Student: The target is a DUF309 domain-containing protein from a Deltaproteobacteria bacterium.

Target sequence: MAAARFPTGFGAAVRRFNAGEFFEAHEGFEELLDEVEGDDRWNLLVALIQVAVGYHKLTSDHPGAARMLRLGAEKLAAFPPIAWGVAVERLRRRIAEDLAALETGGAVGPWPAGAPPRIELVKGGPAAGAG

Starting binder: GMTLDEAVDELESVLAPLKGNPGWVVRRARRVFEKDEEGARELARRVSRARSPKEVIRIFIEELAKVAKRRGLDLEHVIDALEDYKDQLD

Folding the sequences together gives this model.
Amino acid sequence: MAAARFPTGFGAAVRRFNAGEFFEAHEGFEELLDEVEGDDRWNLLVALIQVAVGYHKLTSDHPGAARMLRLGAEKLAAFPPIAWGVAVERLRRRIAEDLAALETGGAVGPWPAGAPPRIELVKGGPAAGAG
Amino acid sequence: GMTLDEAVDELESVLAPLKGNPGWVVRRARRVFEKDEEGARELARRVSRARSPKEVIRIFIEELAKVAKRRGLDLEHVIDALEDYKDQLD
Repeated sequence: MAAARFPTGFGAAVRRFNAGEFFEAHEGFEELLDEVEGDDRWNLLVALIQVAVGYHKLTSDHPGAARMLRLGAEKLAAFPPIAWGVAVERLRRRIAEDLAALETGGAVGPWPAGAPPRIELVKGGPAAGAG
Repeated sequence: GMTLDEAVDELESVLAPLKGNPGWVVRRARRVFEKDEEGARELARRVSRARSPKEVIRIFIEELAKVAKRRGLDLEHVIDALEDYKDQLD
């Protein structure tokens, strides 16, 4: 409970993302948007949605992958390193690595960093940024 | 005139035969316009006069972009999905 800063279902969406099920992860995050209102939780969810869509496009060599990843990463940059129990800085740095590899290598093979991307959850305090 | 519900039903009808899973796009569009009366009114007006399925999708893309700018929302993943659906039409 103390680590759950989002509605029930957030953990399931994260697990789908970490299993490489990026389209399903984005659907799960999208459903949660209706349960949060006008604050940085909404913006964080949108960022995670855009990241999930970006990686979904990447696995299918869709030309829009980099654009979507950049949009998500730009939103993540507005958050502290850990926000709402999410290891935001770690995710943002991984996206930056993947974007850099895409810009220099074009259509590269599997994950440029050698492992799939992950959204890491951190057991933390109750308040935003309190960790 | 046409209501928001009727305009959204038209979008759902247009997207239903296309490849993909459009339920989330339709739901998100409805939620956006439910909270923007001016945008919903203009959307419904334009959809009521649309002449093709492709035009319905184009109208949603354009009106979502206007609402996004006016409300400070980032709807790029929604618009991106609608563009992909639009590209499926001949």

Tutor: Every structure and effect here comes from computer prediction, with nothing measured in a lab.

Student: What does the first step, R28P, R31Y and D80A in the binder, do?

Tutor: Computed binding goes down sharply, and no reliable pose emerges. In the starting design, R28 forms salt bridges with target E30 and D34, R31 with D34, and D80 with target K57. All those charges disappear, and proline may also distort helix 2, so no swap can be blamed alone.

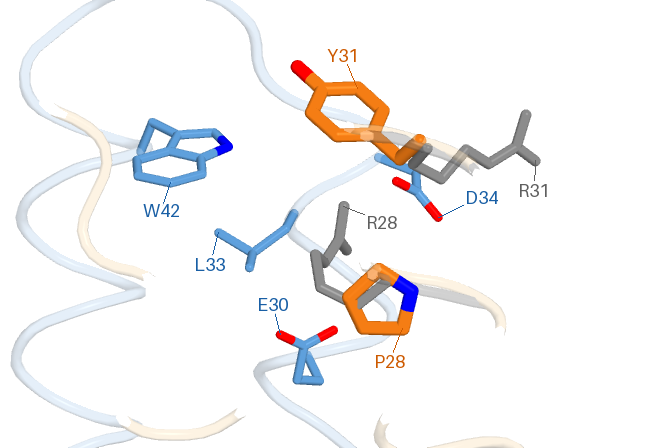
R31Y and R28P overlaid on the earlier pose near target E30, L33 and D34, with old side chains gray, new ones orange and target residues blue. In every panel, a dashed line is a polar contact in that particular model; the discussion ignores those that don't recur across predictions.

Student: What about R31K with D74F?

Tutor: Computed binding drops steeply, leaving the pose uncertain. Lysine keeps the charge facing target D34, but phenylalanine cannot replace loop residue D74's hydrogen bond to target Q50 or salt bridge to K75. That seems the likelier cost, though the swaps come together.

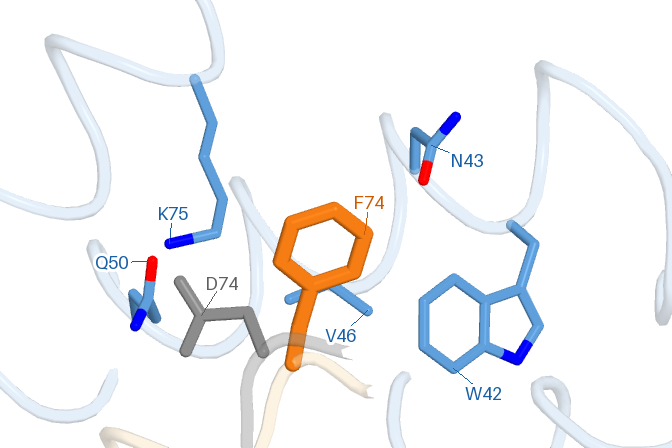
D74F beside target V46, Q50 and K75.

Student: And E10R with H77Y?

Tutor: Computed binding goes up, making this the incumbent. Position 10, in helix 1, has no lasting target contact either way. In helix 5, Y77 keeps histidine's hydrogen bond to target E30 and contact with I49, trading M68 for V46, while binder R27 gains a salt bridge to E30. The larger ring plausibly fits better, but E10R may contribute.

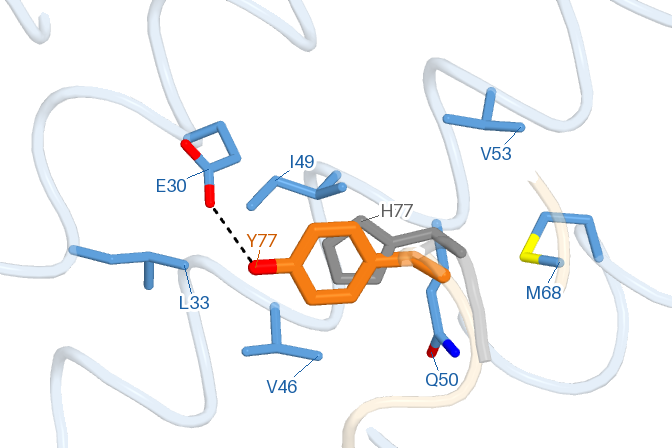
H77Y among target E30, V46, I49 and M68.

Student: How does K35E fare?

Tutor: It sends computed binding far down, with no dependable pose. K35, in helix 2, pairs with target E37, so the swap probably turns attraction into repulsion.

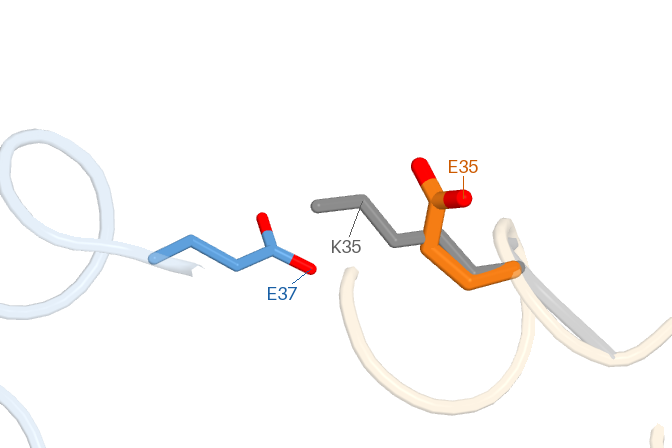
K35E placed on the earlier pose beside target E37.

Student: Next is G20W with R71Y.

Tutor: Computed binding goes down heavily. W20 reaches target F23, H56, K57 and H62, where glycine had no stable contact. But Y71 loses arginine's faint touch on target E37, and binder K35 stops resting against that residue. The loop may need glycine's flexibility; the added contacts do not explain the fall.

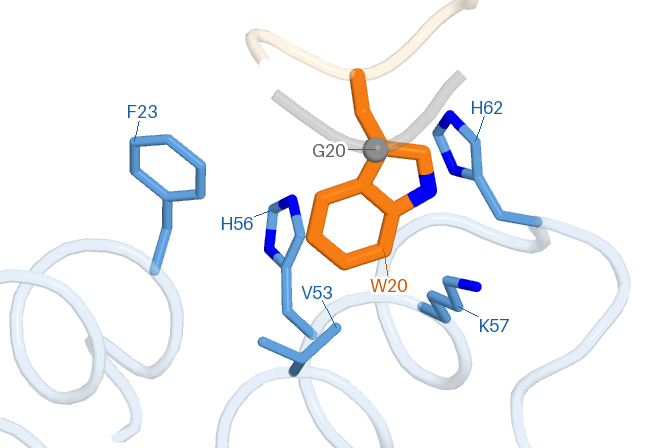
G20W near target F23, H56, K57 and H62, with the old binder overlaid on the new pose.

Student: What happens with Y77W?

Tutor: Up goes computed binding, and W77 joins the incumbent. Tryptophan lies against target L33, V46 and I49. Here it gives up tyrosine's hydrogen bond to E30, and binder D74 leaves V46, so broader coverage of this hydrophobic patch seems to outweigh both losses.

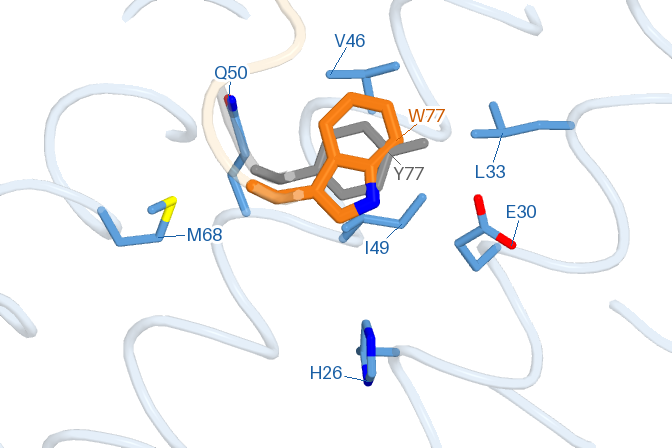
Y77W among target E30, L33, V46 and I49.

Student: Suppose we take R31Y, L73M and E76Q.

Tutor: Computed binding falls a long way, and the placement becomes unreliable. Loop residue L73 has no regular target contact, but R31 pairs with target D34 and E76 with target R67. Neutralizing both is a plausible cause.

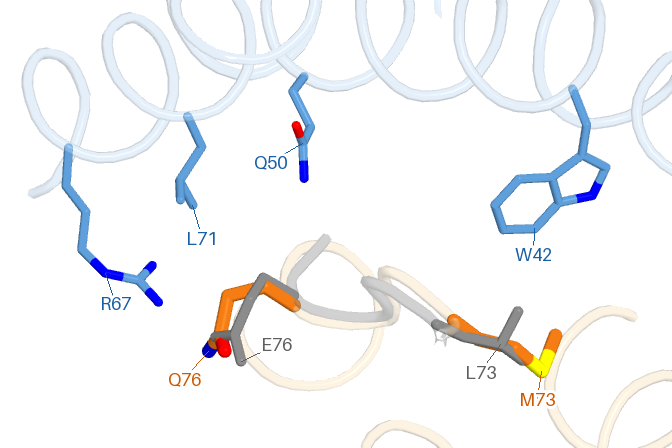
E76Q and L73M overlaid on the earlier pose near target W42, R67 and L71.

Student: And W77L alone?

Tutor: Computed binding plunges, with no trustworthy pose. Leucine is hydrophobic too, but probably too small to span target L33, V46 and I49. With histidine, tyrosine and tryptophan, this suggests a preference for a large aromatic ring.

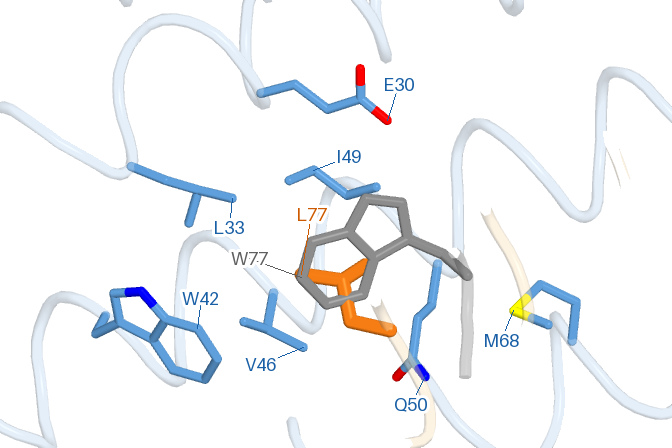
W77L among target L33, V46 and I49.

Student: What do R31I, E76H and D80A give?

Tutor: A large drop in computed binding, and no settled pose. They remove the charged partners of target D34, R67 and K57, respectively. Those pairings likely matter, though their shares cannot be separated.

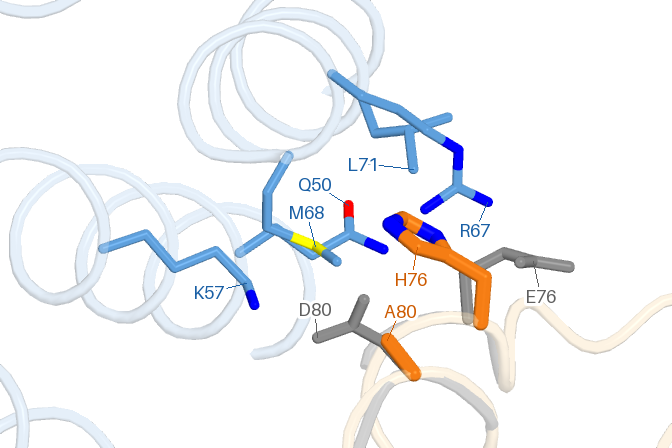
E76H and D80A set on the earlier pose near target K57, R67, M68 and L71.

Student: How about N21D, R27F and D84S?

Tutor: Computed binding goes well down. Loop residue 21 trades its hydrogen bond to target E27 for contact with F23, and F27 only grazes target E30. S84 loses aspartate's links to target K57 and H62, while binder D74 lets go of Q50. New salt bridges to target D34 and E37 apparently cannot compensate.

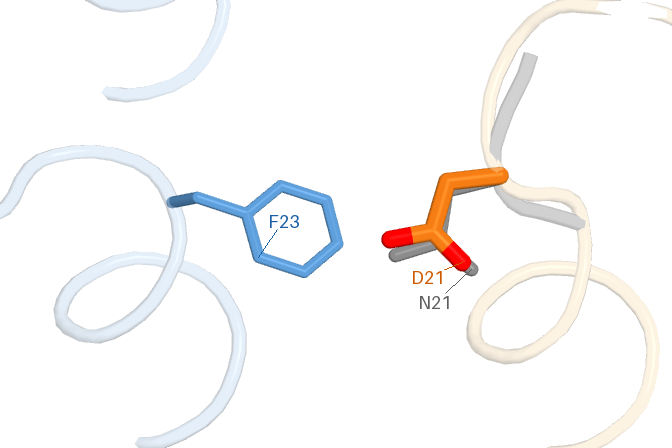
N21D beside target F23, with the old binder superimposed on the new pose.

Student: What about just D84K?

Tutor: That takes computed binding down steeply and leaves the pose in doubt. D84, in helix 5, forms a salt bridge with target K57 and a hydrogen bond with H62. A lysine there would be expected to repel K57.

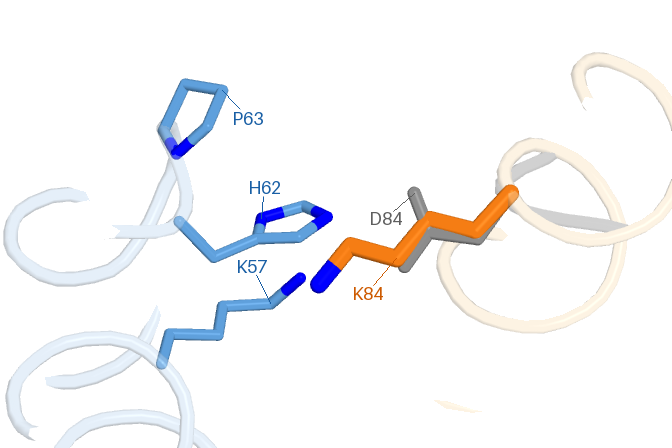
D84K laid on the earlier pose near target K57 and H62.

Student: The next step has R28F, L73I and D84E.

Tutor: Computed binding suffers a large fall. E84 keeps aspartate's partners, and I73 reaches target W42. F28 still lies against target E30 and L33, but loses the salt bridges to E30 and D34 and the hydrogen bond to E30's backbone. I suspect that loss, although binder N21 and W24 also shed contacts.

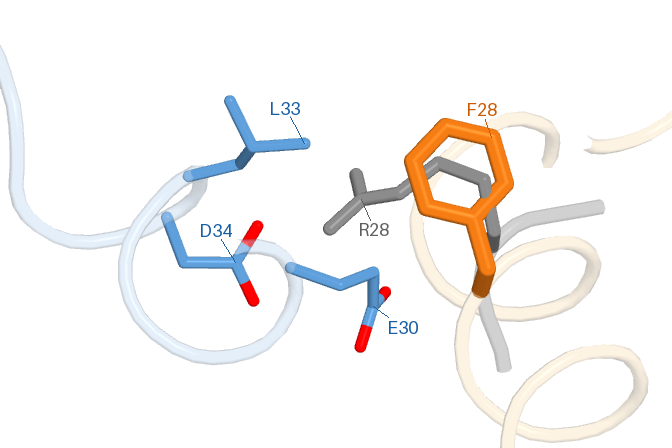
R28F beside target E30, L33 and D34.

Student: And E76V?

Tutor: Computed binding goes down by a lot. Valine keeps contact with target L71 and adds M68, but the salt bridge to R67 is gone, as is binder D84's hydrogen bond to H62. Charge appears more valuable here than extra hydrophobic contact.

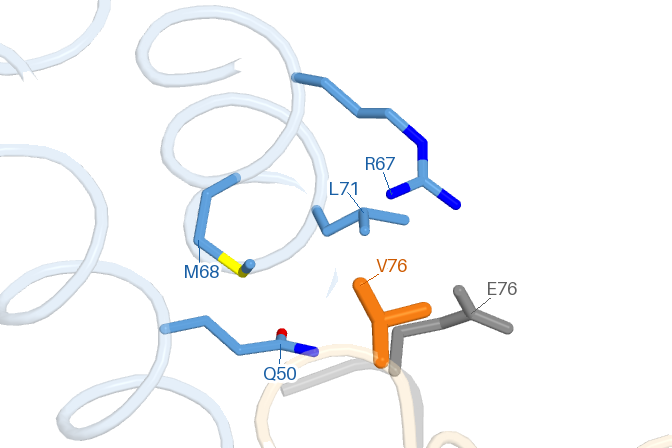
E76V near target R67, M68 and L71.

Student: What comes of N21S, R27L and D74S?

Tutor: Computed binding sinks far, without a credible pose. R27 only brushes target E30 and E31, whereas N21 hydrogen-bonds to E27 and D74 holds Q50 and K75. Serine may be too short for those links, and it cannot form the salt bridge to K75.

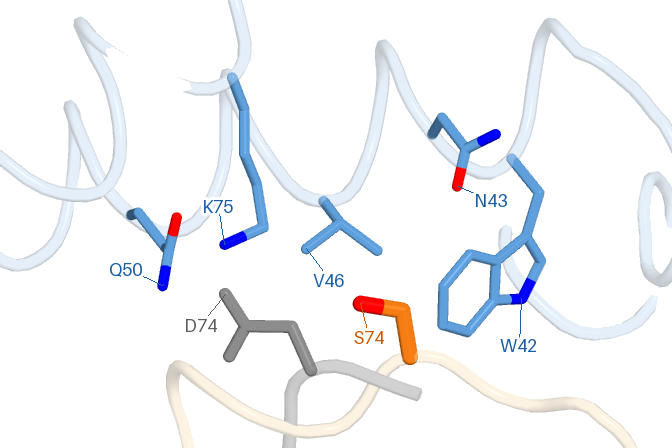
D74S near target V46, Q50 and K75.

Student: Now W24Y, W77Y and D84Q?

Tutor: Together they bring computed binding down markedly. Y24, in helix 2, keeps target H26 but loses E30, and Q84 merely skims K57 and R67. Binder E76 also loses its salt bridge to R67. Y77 makes extensive contacts, yet tyrosine has already fared worse than tryptophan there, so each swap may cost something.

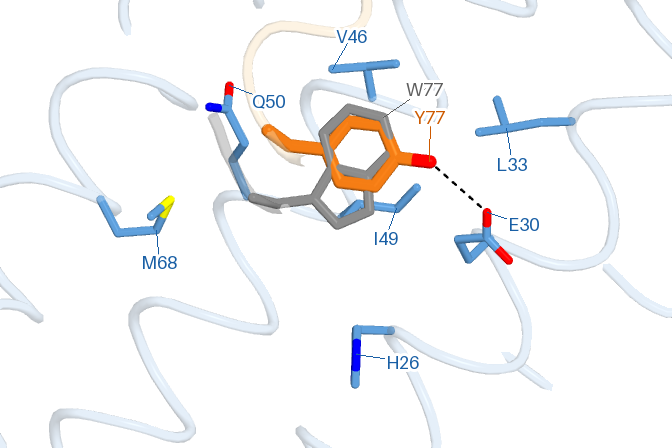
W77Y among target E30, L33, V46, I49 and Q50.

Student: What does D80W do on its own?

Tutor: Computed binding goes down drastically, and no convincing pose remains. D80 pairs with target K57 and sits against M68. Tryptophan removes the charge and may crowd that space.

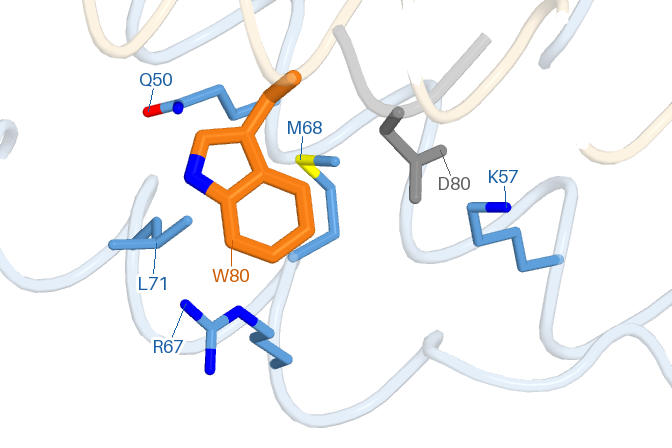
D80W near target K57, R67 and M68.

Student: And R27K?

Tutor: Computed binding holds about level, so the incumbent stays. Arginine grazes target E30 and E31, and lysine only E31. Elsewhere, binder W77 gains contact with E30 and N21 loses its hydrogen bond to E27. Either positive side chain seems acceptable at this edge.

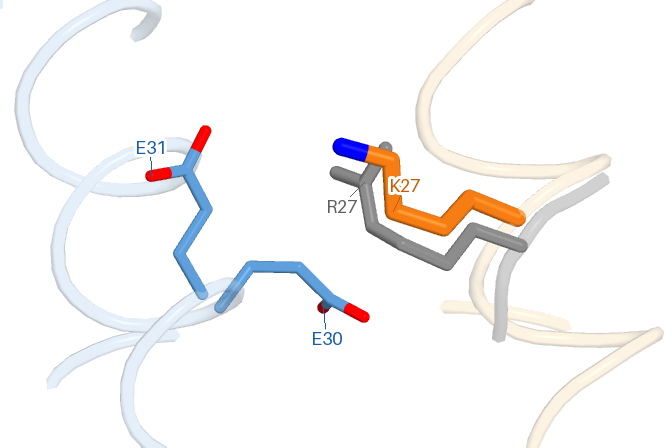
R27K beside target E30 and E31.

Student: What about D74E, D80E and D84E?

Tutor: Computed binding goes down strongly, despite the unchanged charges. E74 keeps target K75 and reaches W42 and V46, but loses Q50. E80 switches from K57 to R67, and E84 keeps K57 but loses H62. The extra length probably upsets the fit of at least one.

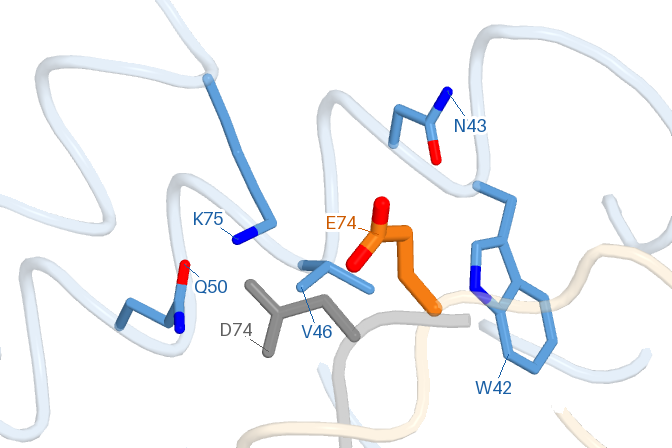
D74E near target W42, V46, Q50 and K75.

Student: And A16K, N21K and V25L?

Tutor: Computed binding goes up, and all three enter the incumbent. K21 rests against target F23 in place of asparagine's hydrogen bond to E27. Positions 16 and 25 make no persistent target contact before or after. Added positive charge may suit the acidic surface nearby, but the contacts do not settle the cause.

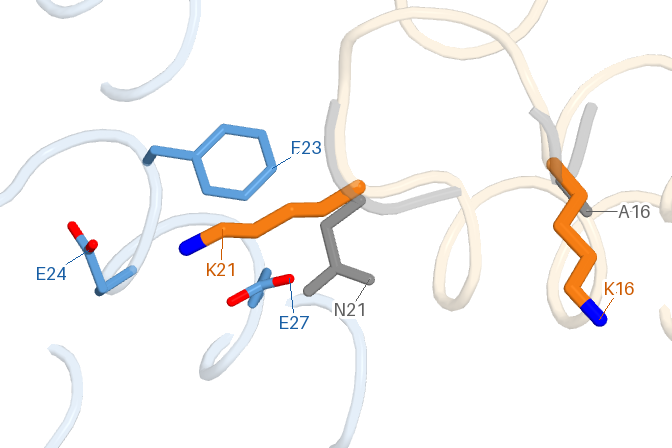
N21K and A16K shown with target F23, E24 and E27.

Student: Which design is best overall?

Tutor: That last one, carrying E10R, A16K, N21K, V25L and H77W. Its computed binding is far above the start's, and its interface is confidently predicted.

Final binder: GMTLDEAVDRLESVLKPLKGKPGWLVRRARRVFEKDEEGARELARRVSRARSPKEVIRIFIEELAKVAKRRGLDLEWVIDALEDYKDQLD

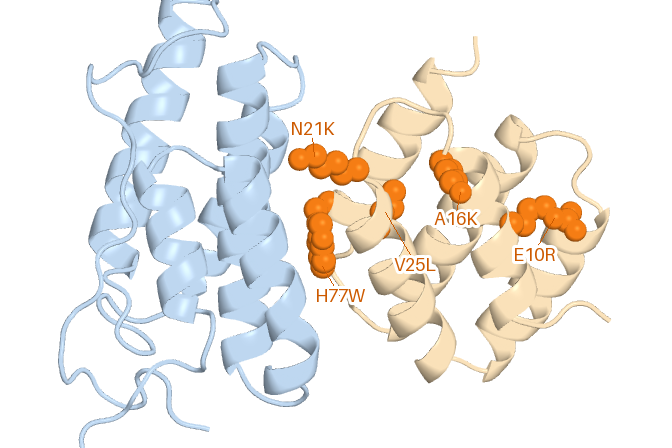
The final complex, with the target pale blue, the binder pale orange and side chains that differ from the start as orange spheres.

Student: So what does this target want?

Tutor: The predictions favor a large aromatic at binder position 77, with tryptophan the best tried. It covers target L33, V46 and I49, and in the final model also hydrogen-bonds to E30.

On helix 2, they favor positive side chains: R28, R31 and K35 face target E30, D34 and E37, while position 27 takes arginine or lysine. Nearby, binder W24 lies against H26 and E30, and K21 against F23.

On helix 5 and the preceding loop, they favor acids: D74 for target Q50 and K75, E76 for R67, D80 for K57 and R67, and D84 for K57 and H62. The evidence is clearest for positions 35, 76, 77, 80 and 84, where swaps come singly.

The predictions argue against reversing these charges, trading them for hydrophobic contact, lengthening the aspartates together, or shrinking position 77 to leucine.